Engineer: The target is a putative sporulation-like protein from Clostridiaceae, or possibly one domain of it: MIDMSFSLNDLKSMEVIDVSIGAKIGYISDYMIDTNTFRVLSIIVSYGKVSWFFKNNCLEIPWEKIMKIGLDVILVDGSNMDLLLE

The starting binder is a nanobody: EVQLVESGGGLVQPGRSLTLSCAASGFTSDYLIDGWYRQAPGKQRELVAAIYEGTPYYADSVKGRFTISRDNAKNSIYLQMNSLRPEDTALYYCARLDLDSSSDLQVWGQGTQVTVSS

Predicted structure:
């Protein structure tokens, strides 16, 4: 559990790192909120580029997959998720 | 030029221990994520353990049995593997990601084989 608090906008400036593959995967572009519990369900992460041969570069990562929110990085466990390697 | 070199793999009986070592050279940053990953035949590479700013993270399958550590003076990363099981058999890789670099490139070692057989 992280003792510090961050605004949702502050988190968007942090680079998301998928530790399961050791890769930088992008930045938060959006959030999914449970309107019944008022909690963040997931973060939406945009990759660094868009390919015209592939679908858009967004990935939904459940909040419970976040392992650590550090100074300027967010570490996630991307195992069991379909991630594009950059 | 940066380099990671793994060592310490081998053939061991179930229940025994091994220590893997990873020697790093050529890196200039100290803002790093270091990790051990493994790949069994026919499976995808999976995280075993990672360490960020002194805090370790472990795959559920190895919690309580494996310990990752980093020795900054020796520029080395270690994986202590206790109570080894046949399902731990895999090629083990050391990897390092430089969080200060503008590059997305992570560095991988060549791997060291761990075989647990009864």
């Amino acid at each position: 559990m992280i003792d510090m608090s961050f605004s949702l906008n502050d988190l968007k400036s942090m680079e998301v790192i998928d530790v399961s593959i050791g890769a930088k995967i992008g930045y938060i572009s959006d959030y999914m909120i449970d309107t019944n519990t008022f909690r963040v369900l997931s973060i939406i992460v945009s990759y660094g580029k868009v390919s015209w041969f592939f679908k858009n570069n967004c990935l939904e990562i459940p909040w419970e997959k976040i392992m650590k929110i550090g100074l300027d990085v967010i570490l996630v466990d991307g195992s069991n998720m379909d991630l594009l390697l950059e | 030029e940066v380099q990671l070199v793994e060592s310490g793999g081998g053939l061991v009986q179930p229940g025994r221990s091994l220590t893997l070592s990873c020697a790093a050279s050529g890196f200039t940053s100290d803002y790093l994520i270091d990790g051990w990953y493994r790949q069994a035949p026919g499976k995808q590479r999976e995280l075993v353990a990672a360490i960020y700013e002194g805090t370790p993270y472990y795959a559920d399958s190895v919690k309580g049995r494996f310990t990752i550590s980093r020795d900054n003076a020796k520029n080395s990363i270690y994986l202590q593997m206790n109570s080894l099981r046949p399902e731990d058999t895999a090629l083990y890789y050391c990897a390092r990601l430089d969080l200060d670099s503008s590059s997305d490139l992570q560095v991988w070692g060549q791997g060291t084989q761990v075989t647990v057989s009864s």

Where do they meet?

Analyst: The site mostly lies on target strands, from Glu15 to Lys24 and from Met67 to Leu75. It mixes hydrophobic residues, including Ile17, Val19 and Val73, with charged ones. All three binder CDRs take part, along with framework residues Tyr37 and Leu47. Numbering is sequential along each chain and follows no antibody scheme. Structures and binding effects alike are computed estimates, presumably reasonable but not measured.

Engineer: The first trial changes Leu97 to Phe in CDR3, where leucine rests against the target's Ala23 and Lys24. What happens?

Analyst: Predicted affinity decreases, so the start remains the working design. No reliable binding geometry emerges, though the ring may be too bulky here.

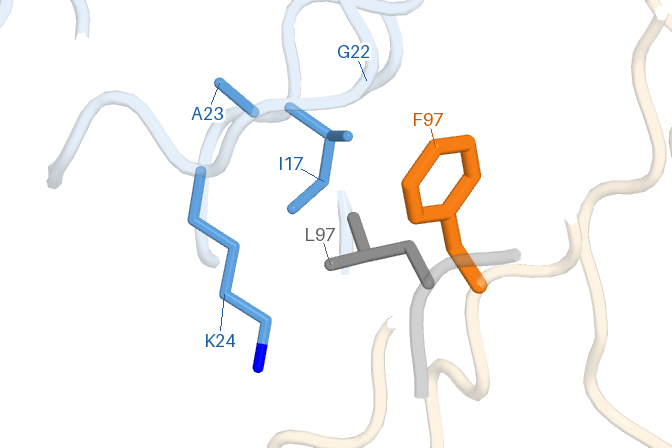
Leu97 to Phe, with the old side chain gray, the new one orange, and target Ile17, Gly22, Ala23 and Lys24 blue. Dashes in these pictures mark polar contacts in a single prediction; the description keeps to bonds found in a majority of the models.

Engineer: What about Tyr31 to Phe with Ser101 to Thr? In CDR1, Tyr31 touches and hydrogen-bonds to target Asp72, while in CDR3, Ser101's backbone bonds to target Lys24.

Analyst: The pair is expected to reduce affinity and is dropped. The binder cannot be placed with confidence. Losing the tyrosine hydroxyl is a plausible cause, but the two effects are not separated.

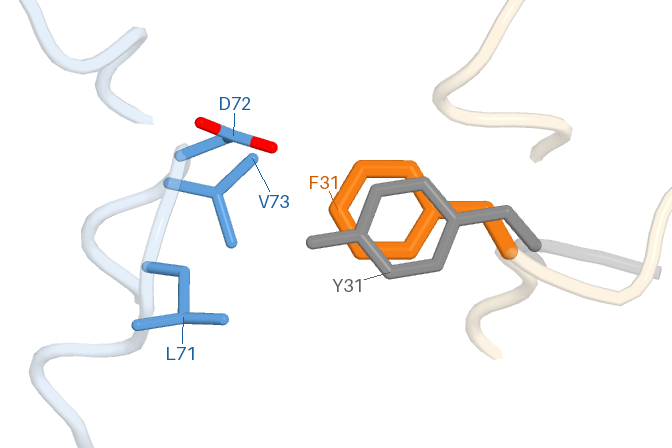
Tyr31 to Phe near target Leu71, Asp72 and Val73.

Engineer: And Tyr57 to Phe in CDR2? That ring lies against target Met67, Lys68 and Leu75.

Analyst: Predicted affinity increases, and Phe57 joins the working design. It touches the same three residues, so this largely nonpolar patch may simply prefer a ring with no hydroxyl to desolvate.

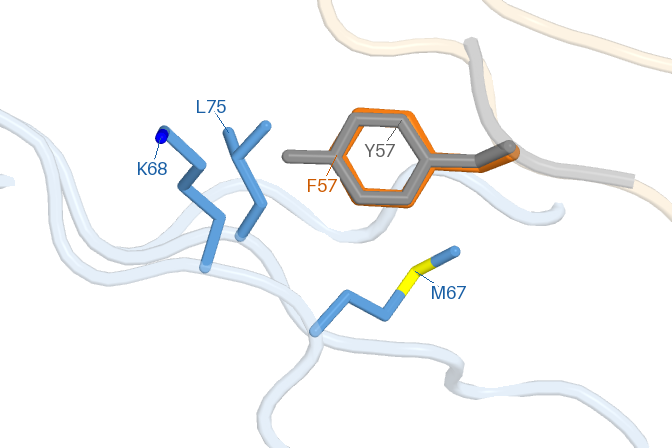
Tyr57 to Phe beside target Met67, Lys68 and Leu75.

Engineer: Next come Leu97 to Thr and Leu99 to Glu in CDR3. Both leucines now touch target Ile17, and Leu97 also meets Ala23 and Lys24.

Analyst: This is predicted to destabilize the complex, so both leucines stay. Thr97 touches target Lys24 and bonds to the Gly22 backbone, while Glu99 only grazes Lys24. Binder Glu53 gains a salt bridge to target Lys68, but binder Tyr31 and Ser103 lose their hydrogen bonds. The new polar contacts probably cannot repay the lost packing on Ile17.

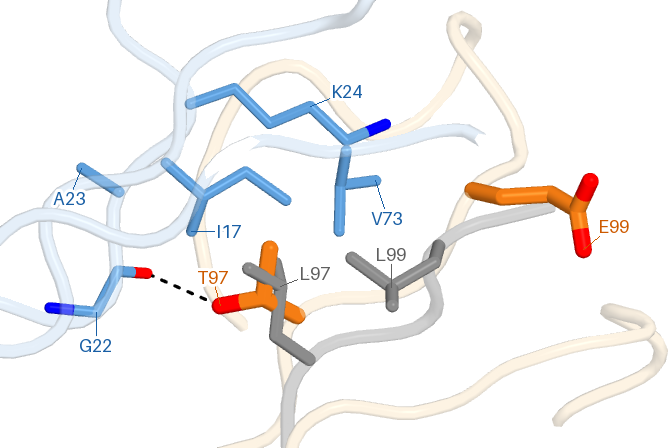
Leu97 to Thr and Leu99 to Glu among target Ile17, Gly22, Ala23, Lys24 and Val73.

Engineer: How about Ile33 to Phe in CDR1 with Gln106 to Ala in CDR3? They touch target Ile17 and Gly22, respectively.

Analyst: Together they are expected to enhance affinity, and both carry forward. Phe33 meets target Val19 and Leu75 instead. Backbone-to-backbone hydrogen bonds form between Ala106 and target Gly22, and between binder Asp104 and target Lys24. Alanine may let CDR3 settle along that strand, though this trial cannot assign credit.

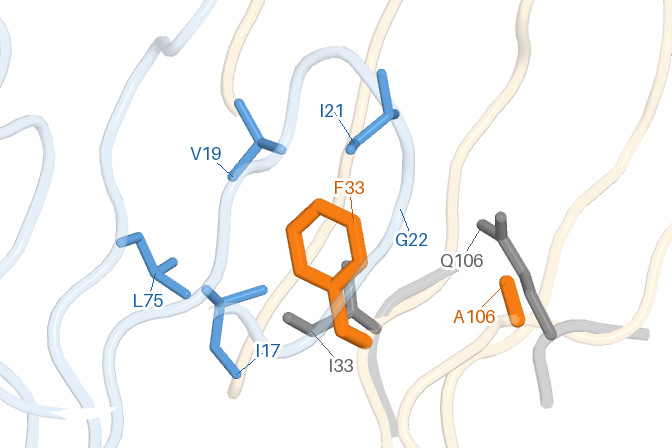
Ile33 to Phe and Gln106 to Ala with target Ile17, Val19, Ile21, Gly22 and Leu75.

Engineer: Then Phe33 to Ile, with Thr55 to Asp in CDR2? Phe33 sits on target Val19 and Leu75, and Thr55 only brushes Lys68.

Analyst: Predicted affinity increases, and the working design takes both. Ile33 contacts target Ile17 and Leu75, Asp55 forms a salt bridge with Lys68, and binder Leu99 reaches Val73. Either hydrophobic fit or charge pairing could be responsible.

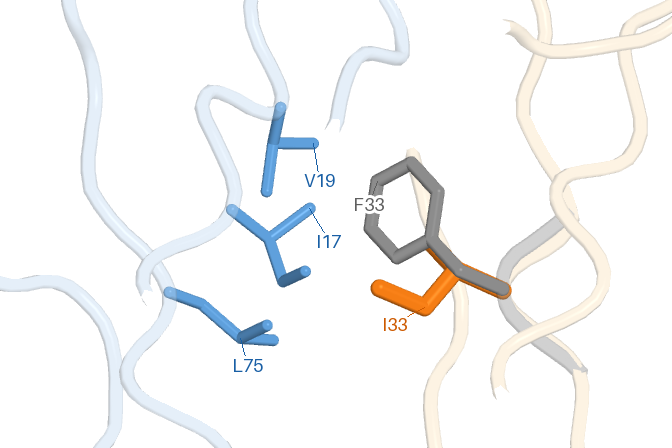
Phe33 to Ile beside target Ile17, Val19 and Leu75.

Engineer: What does Ala106 to Tyr do? Alanine lies against target Gly22, their backbones bonded.

Analyst: It is expected to reduce affinity sharply, so alanine stays. Tyrosine touches target Gly22 and Ala23 but loses the backbone bond. Binder Asp98 also loses its bond to Lys24, and Leu99 its contact with Ile17. The ring probably pries CDR3 off the strand.

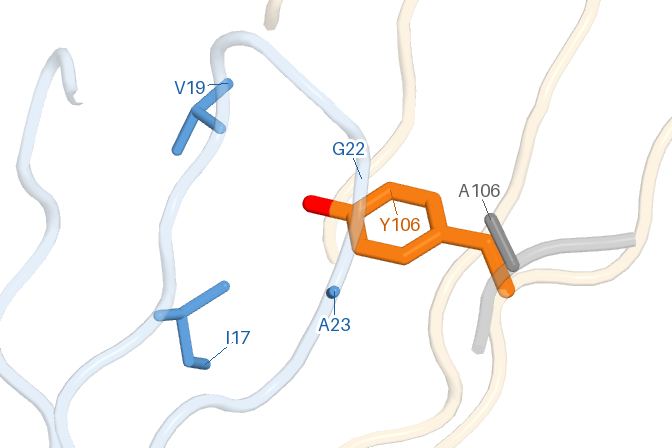
Ala106 to Tyr near target Ile17, Val19, Gly22 and Ala23.

Engineer: And Phe57 to Met, where the ring covers target Met67, Lys68 and Leu75?

Analyst: Predicted affinity is about the same, and Phe57 remains. Methionine keeps Met67 and Leu75 but not Lys68, suggesting that the two hydrophobic partners matter most.

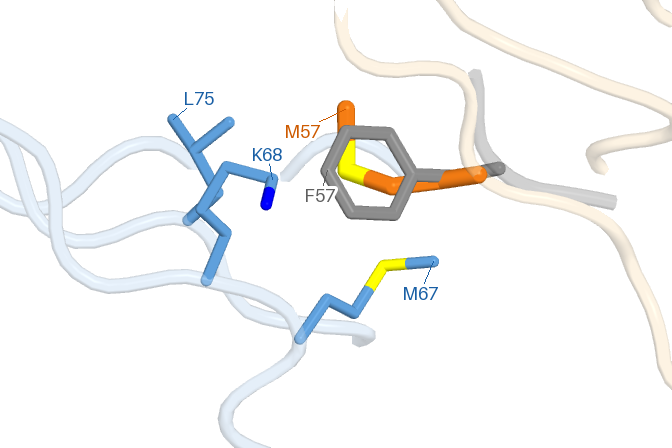
Phe57 to Met against target Met67, Lys68 and Leu75.

Engineer: In CDR3, Asp104 touches target Lys24, pairs with its backbone, and sits near the like charge of Glu15. What about Asp104 to Phe?

Analyst: Expected affinity hardly moves, so Asp104 stays. Phenylalanine removes the charge and keeps both Lys24 interactions. The repulsion apparently costs little, and the backbone bond needs no aspartate.

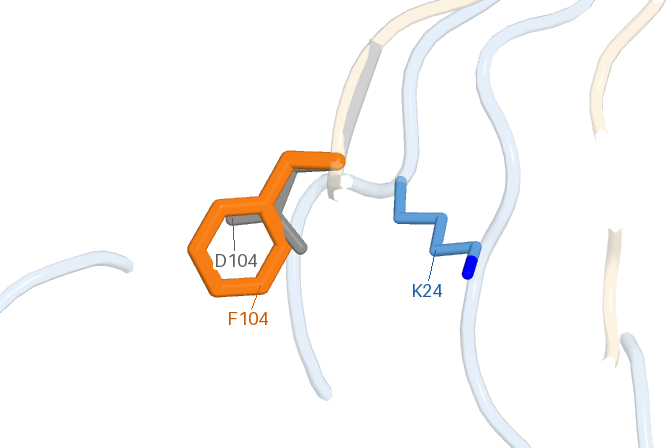
Asp104 to Phe beside target Lys24.

Engineer: Now Tyr52 to Phe in CDR2 with Asp98 to Tyr in CDR3. Tyr52 contacts target Lys68, Gly70, Val73 and Leu75 and bonds to the Leu71 backbone. Asp98's backbone bonds to target Lys24.

Analyst: The pair is predicted to destabilize the complex greatly and is discarded. With no dependable model of the contacts, the missing hydroxyl, the added bulk at 98, or both could be to blame.

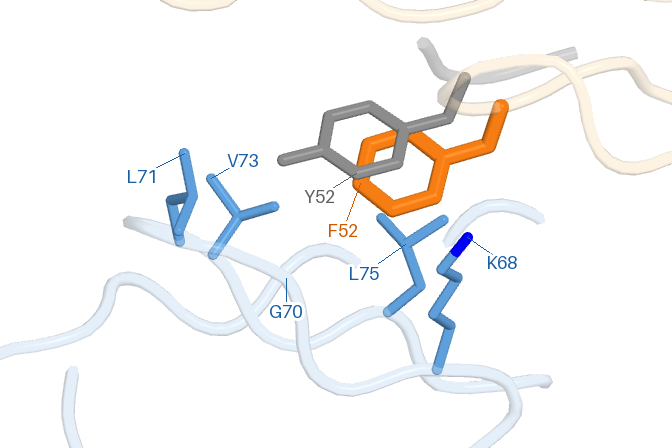
Tyr52 to Phe among target Lys68, Gly70, Leu71, Val73 and Leu75.

Engineer: What about Ser101 to Gly, given serine's backbone bond to target Lys24?

Analyst: Predicted affinity holds steady, and serine is retained. Glycine makes the same bond, so the side chain seems dispensable.

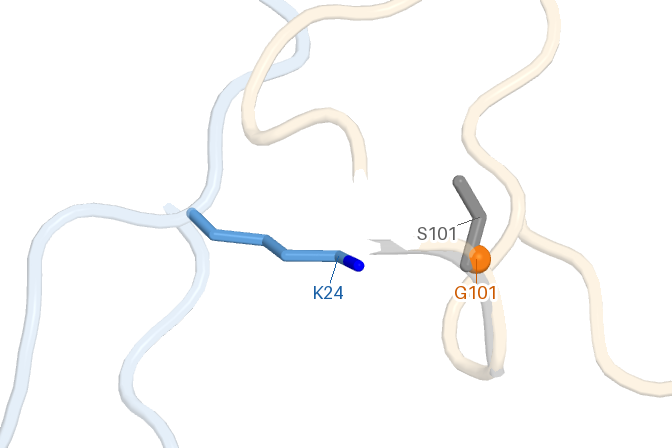
Ser101 to Gly near target Lys24.

Engineer: And Asp55 to Tyr, at the salt bridge with target Lys68?

Analyst: Little effect on affinity is expected, and Asp55 stays. Tyrosine leans against Lys68 instead. Either that packing compensates, or the salt bridge contributes little.

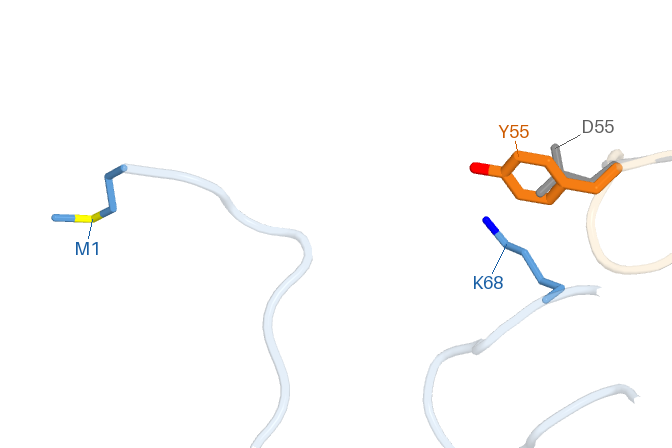
Asp55 to Tyr with target Met1 and Lys68.

Engineer: Leu99 touches target Ile17 and Val73. How does Leu99 to Trp fare?

Analyst: Predicted affinity decreases, so leucine remains. Tryptophan contacts target Asp72 and Val73, and binder Leu32 picks up Ile17 and Val73. However, binder Tyr31 loses its hold on Asp72, perhaps crowded out by the larger side chain.

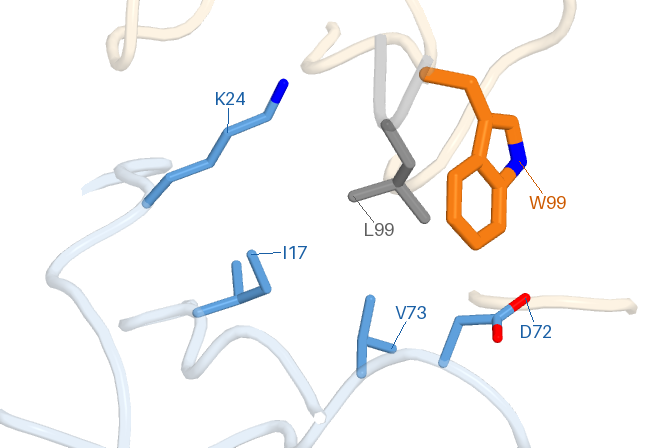
Leu99 to Trp among target Ile17, Lys24, Asp72 and Val73.

Engineer: What about Tyr31 to Ala alone, where tyrosine touches and bonds to target Asp72?

Analyst: That is expected to reduce affinity and is not kept. Alanine makes no consistent target contact, and binder Tyr52 loses Gly70 and Leu71, although Leu99's backbone gains a bond to target Lys24. Tyr31 probably helps seat the binder around Asp72 and the adjoining loop.

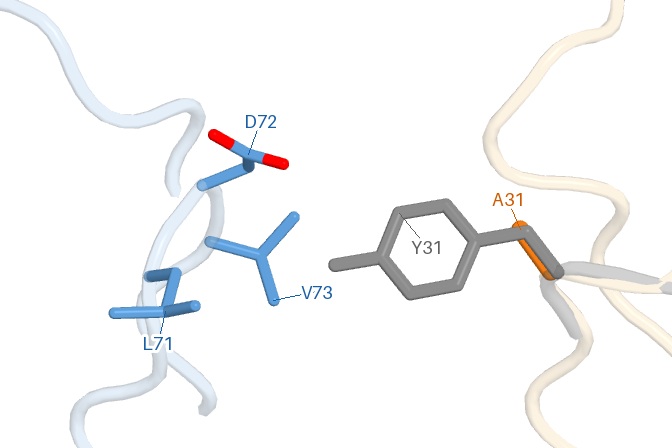
Tyr31 to Ala near target Leu71, Asp72 and Val73.

Engineer: And Leu105 to Phe in CDR3? Leucine scarcely reaches target Gly22 and Ala23.

Analyst: Predicted affinity is essentially unchanged, and Leu105 stays. The ring rests on Ala23, while binder Tyr52 loses its bond to target Leu71. These effects may be small or may cancel.

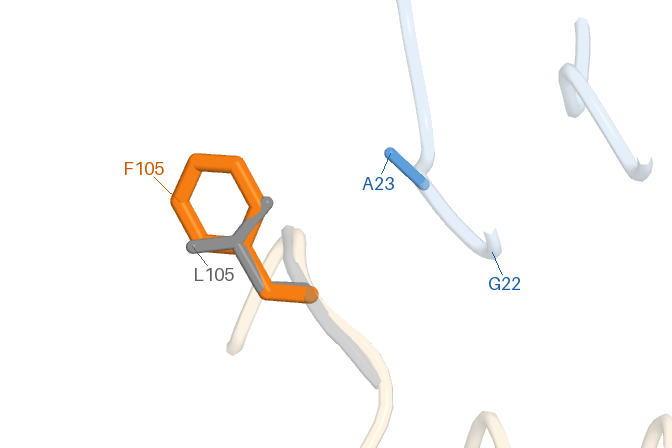
Leu105 to Phe beside target Gly22 and Ala23.

Engineer: How about Ala106 to Ser, where alanine touches target Gly22 and pairs with its backbone?

Analyst: The modelled complex is about as stable, so alanine remains. Serine preserves the pairing, and both its hydroxyl and binder Tyr37 add bonds to the Gly22 backbone. Small size appears to matter more here than extra hydrogen bonds.

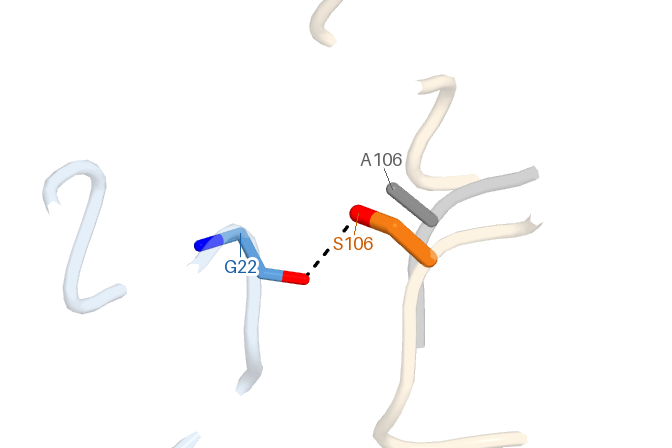
Ala106 to Ser beside target Gly22.

Engineer: What if Asp55 to Thr accompanies Leu105 to Phe? Asp55 pairs with target Lys68, and Leu105 skims Gly22 and Ala23.

Analyst: Predicted affinity stays level, and neither is adopted. Phe105 meets Ala23, while Thr55 gives up the salt bridge and hardly contacts Lys68. Since Phe105 alone is neutral, the bridge seems to add little. That suggests restoring Ile33 drives the earlier gain it shares with Asp55.

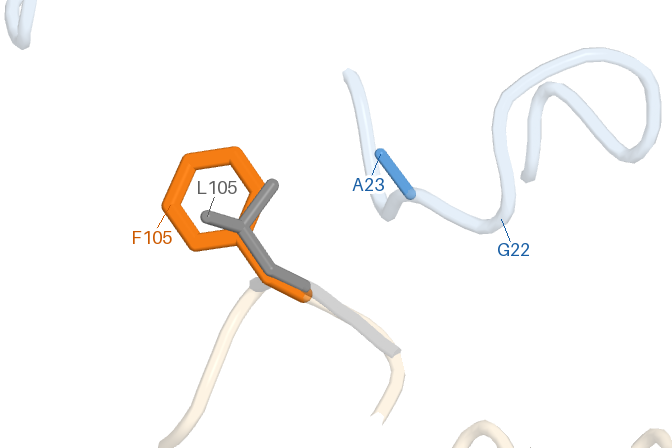
Leu105 to Phe with target Gly22 and Ala23.

Engineer: And Leu97 to His with Asp104 to Tyr? Leu97 contacts target Ile17, Ala23 and Lys24, while Asp104 touches and bonds to Lys24 near Glu15.

Analyst: Predicted affinity decreases steeply, and both are rejected. His97 keeps Ala23 and Lys24 and bonds to the target's Gly22 backbone, but loses Ile17. Tyr104 retains its Lys24 interactions, while binder Asp98 and Ser103 lose theirs. Histidine is the likelier cause, since position 104 tolerates phenylalanine, but it is not isolated.

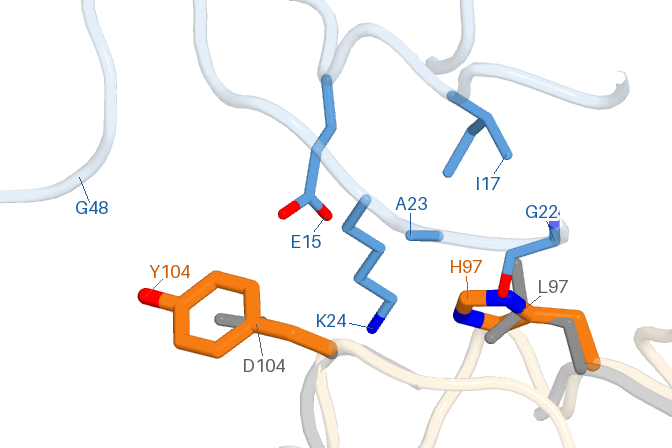
Leu97 to His and Asp104 to Tyr around target Glu15, Ile17, Gly22, Ala23 and Lys24.

Engineer: Which design ranks highest overall?

Analyst: The one carrying Thr55 to Asp, Tyr57 to Phe and Gln106 to Ala. Its predicted affinity is far above the start's, with moderate confidence in the modelled interface. Its sequence is: EVQLVESGGGLVQPGRSLTLSCAASGFTSDYLIDGWYRQAPGKQRELVAAIYEGDPFYADSVKGRFTISRDNAKNSIYLQMNSLRPEDTALYYCARLDLDSSSDLAVWGQGTQVTVSS

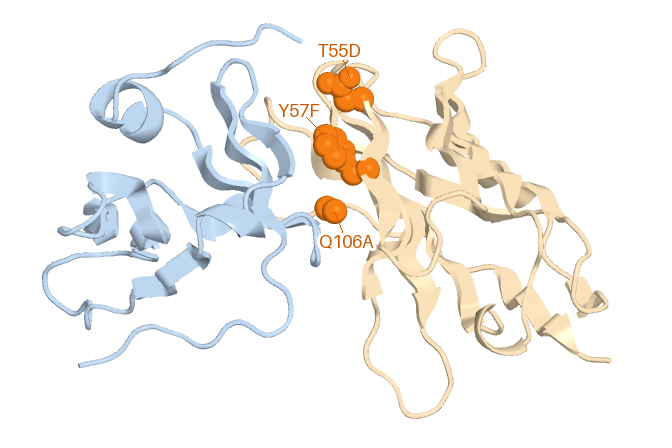
The final complex, with the target pale blue, the binder pale orange, and side chains that differ from the start as orange spheres.

Engineer: What does this target want from a binder?

Analyst: The predictions favor medium-sized aliphatic side chains at binder positions 33, 97 and 99 around target Ile17, and phenylalanine or methionine at 57 against target Met67 and Leu75. They favor Tyr31 at target Asp72 and probably Tyr52 beside it, though Tyr52 is only changed as part of a pair. A small residue at 106, alanine or serine, appears to let the CDR3 backbone pair with target Gly22 and Lys24.

Binder positions 55, 101, 104 and 105 tolerate some variation. The predictions argue against bulky rings at 97, 99 or 106, against stripping away Tyr31, and against trading hydrophobic contact with Ile17 for polar groups.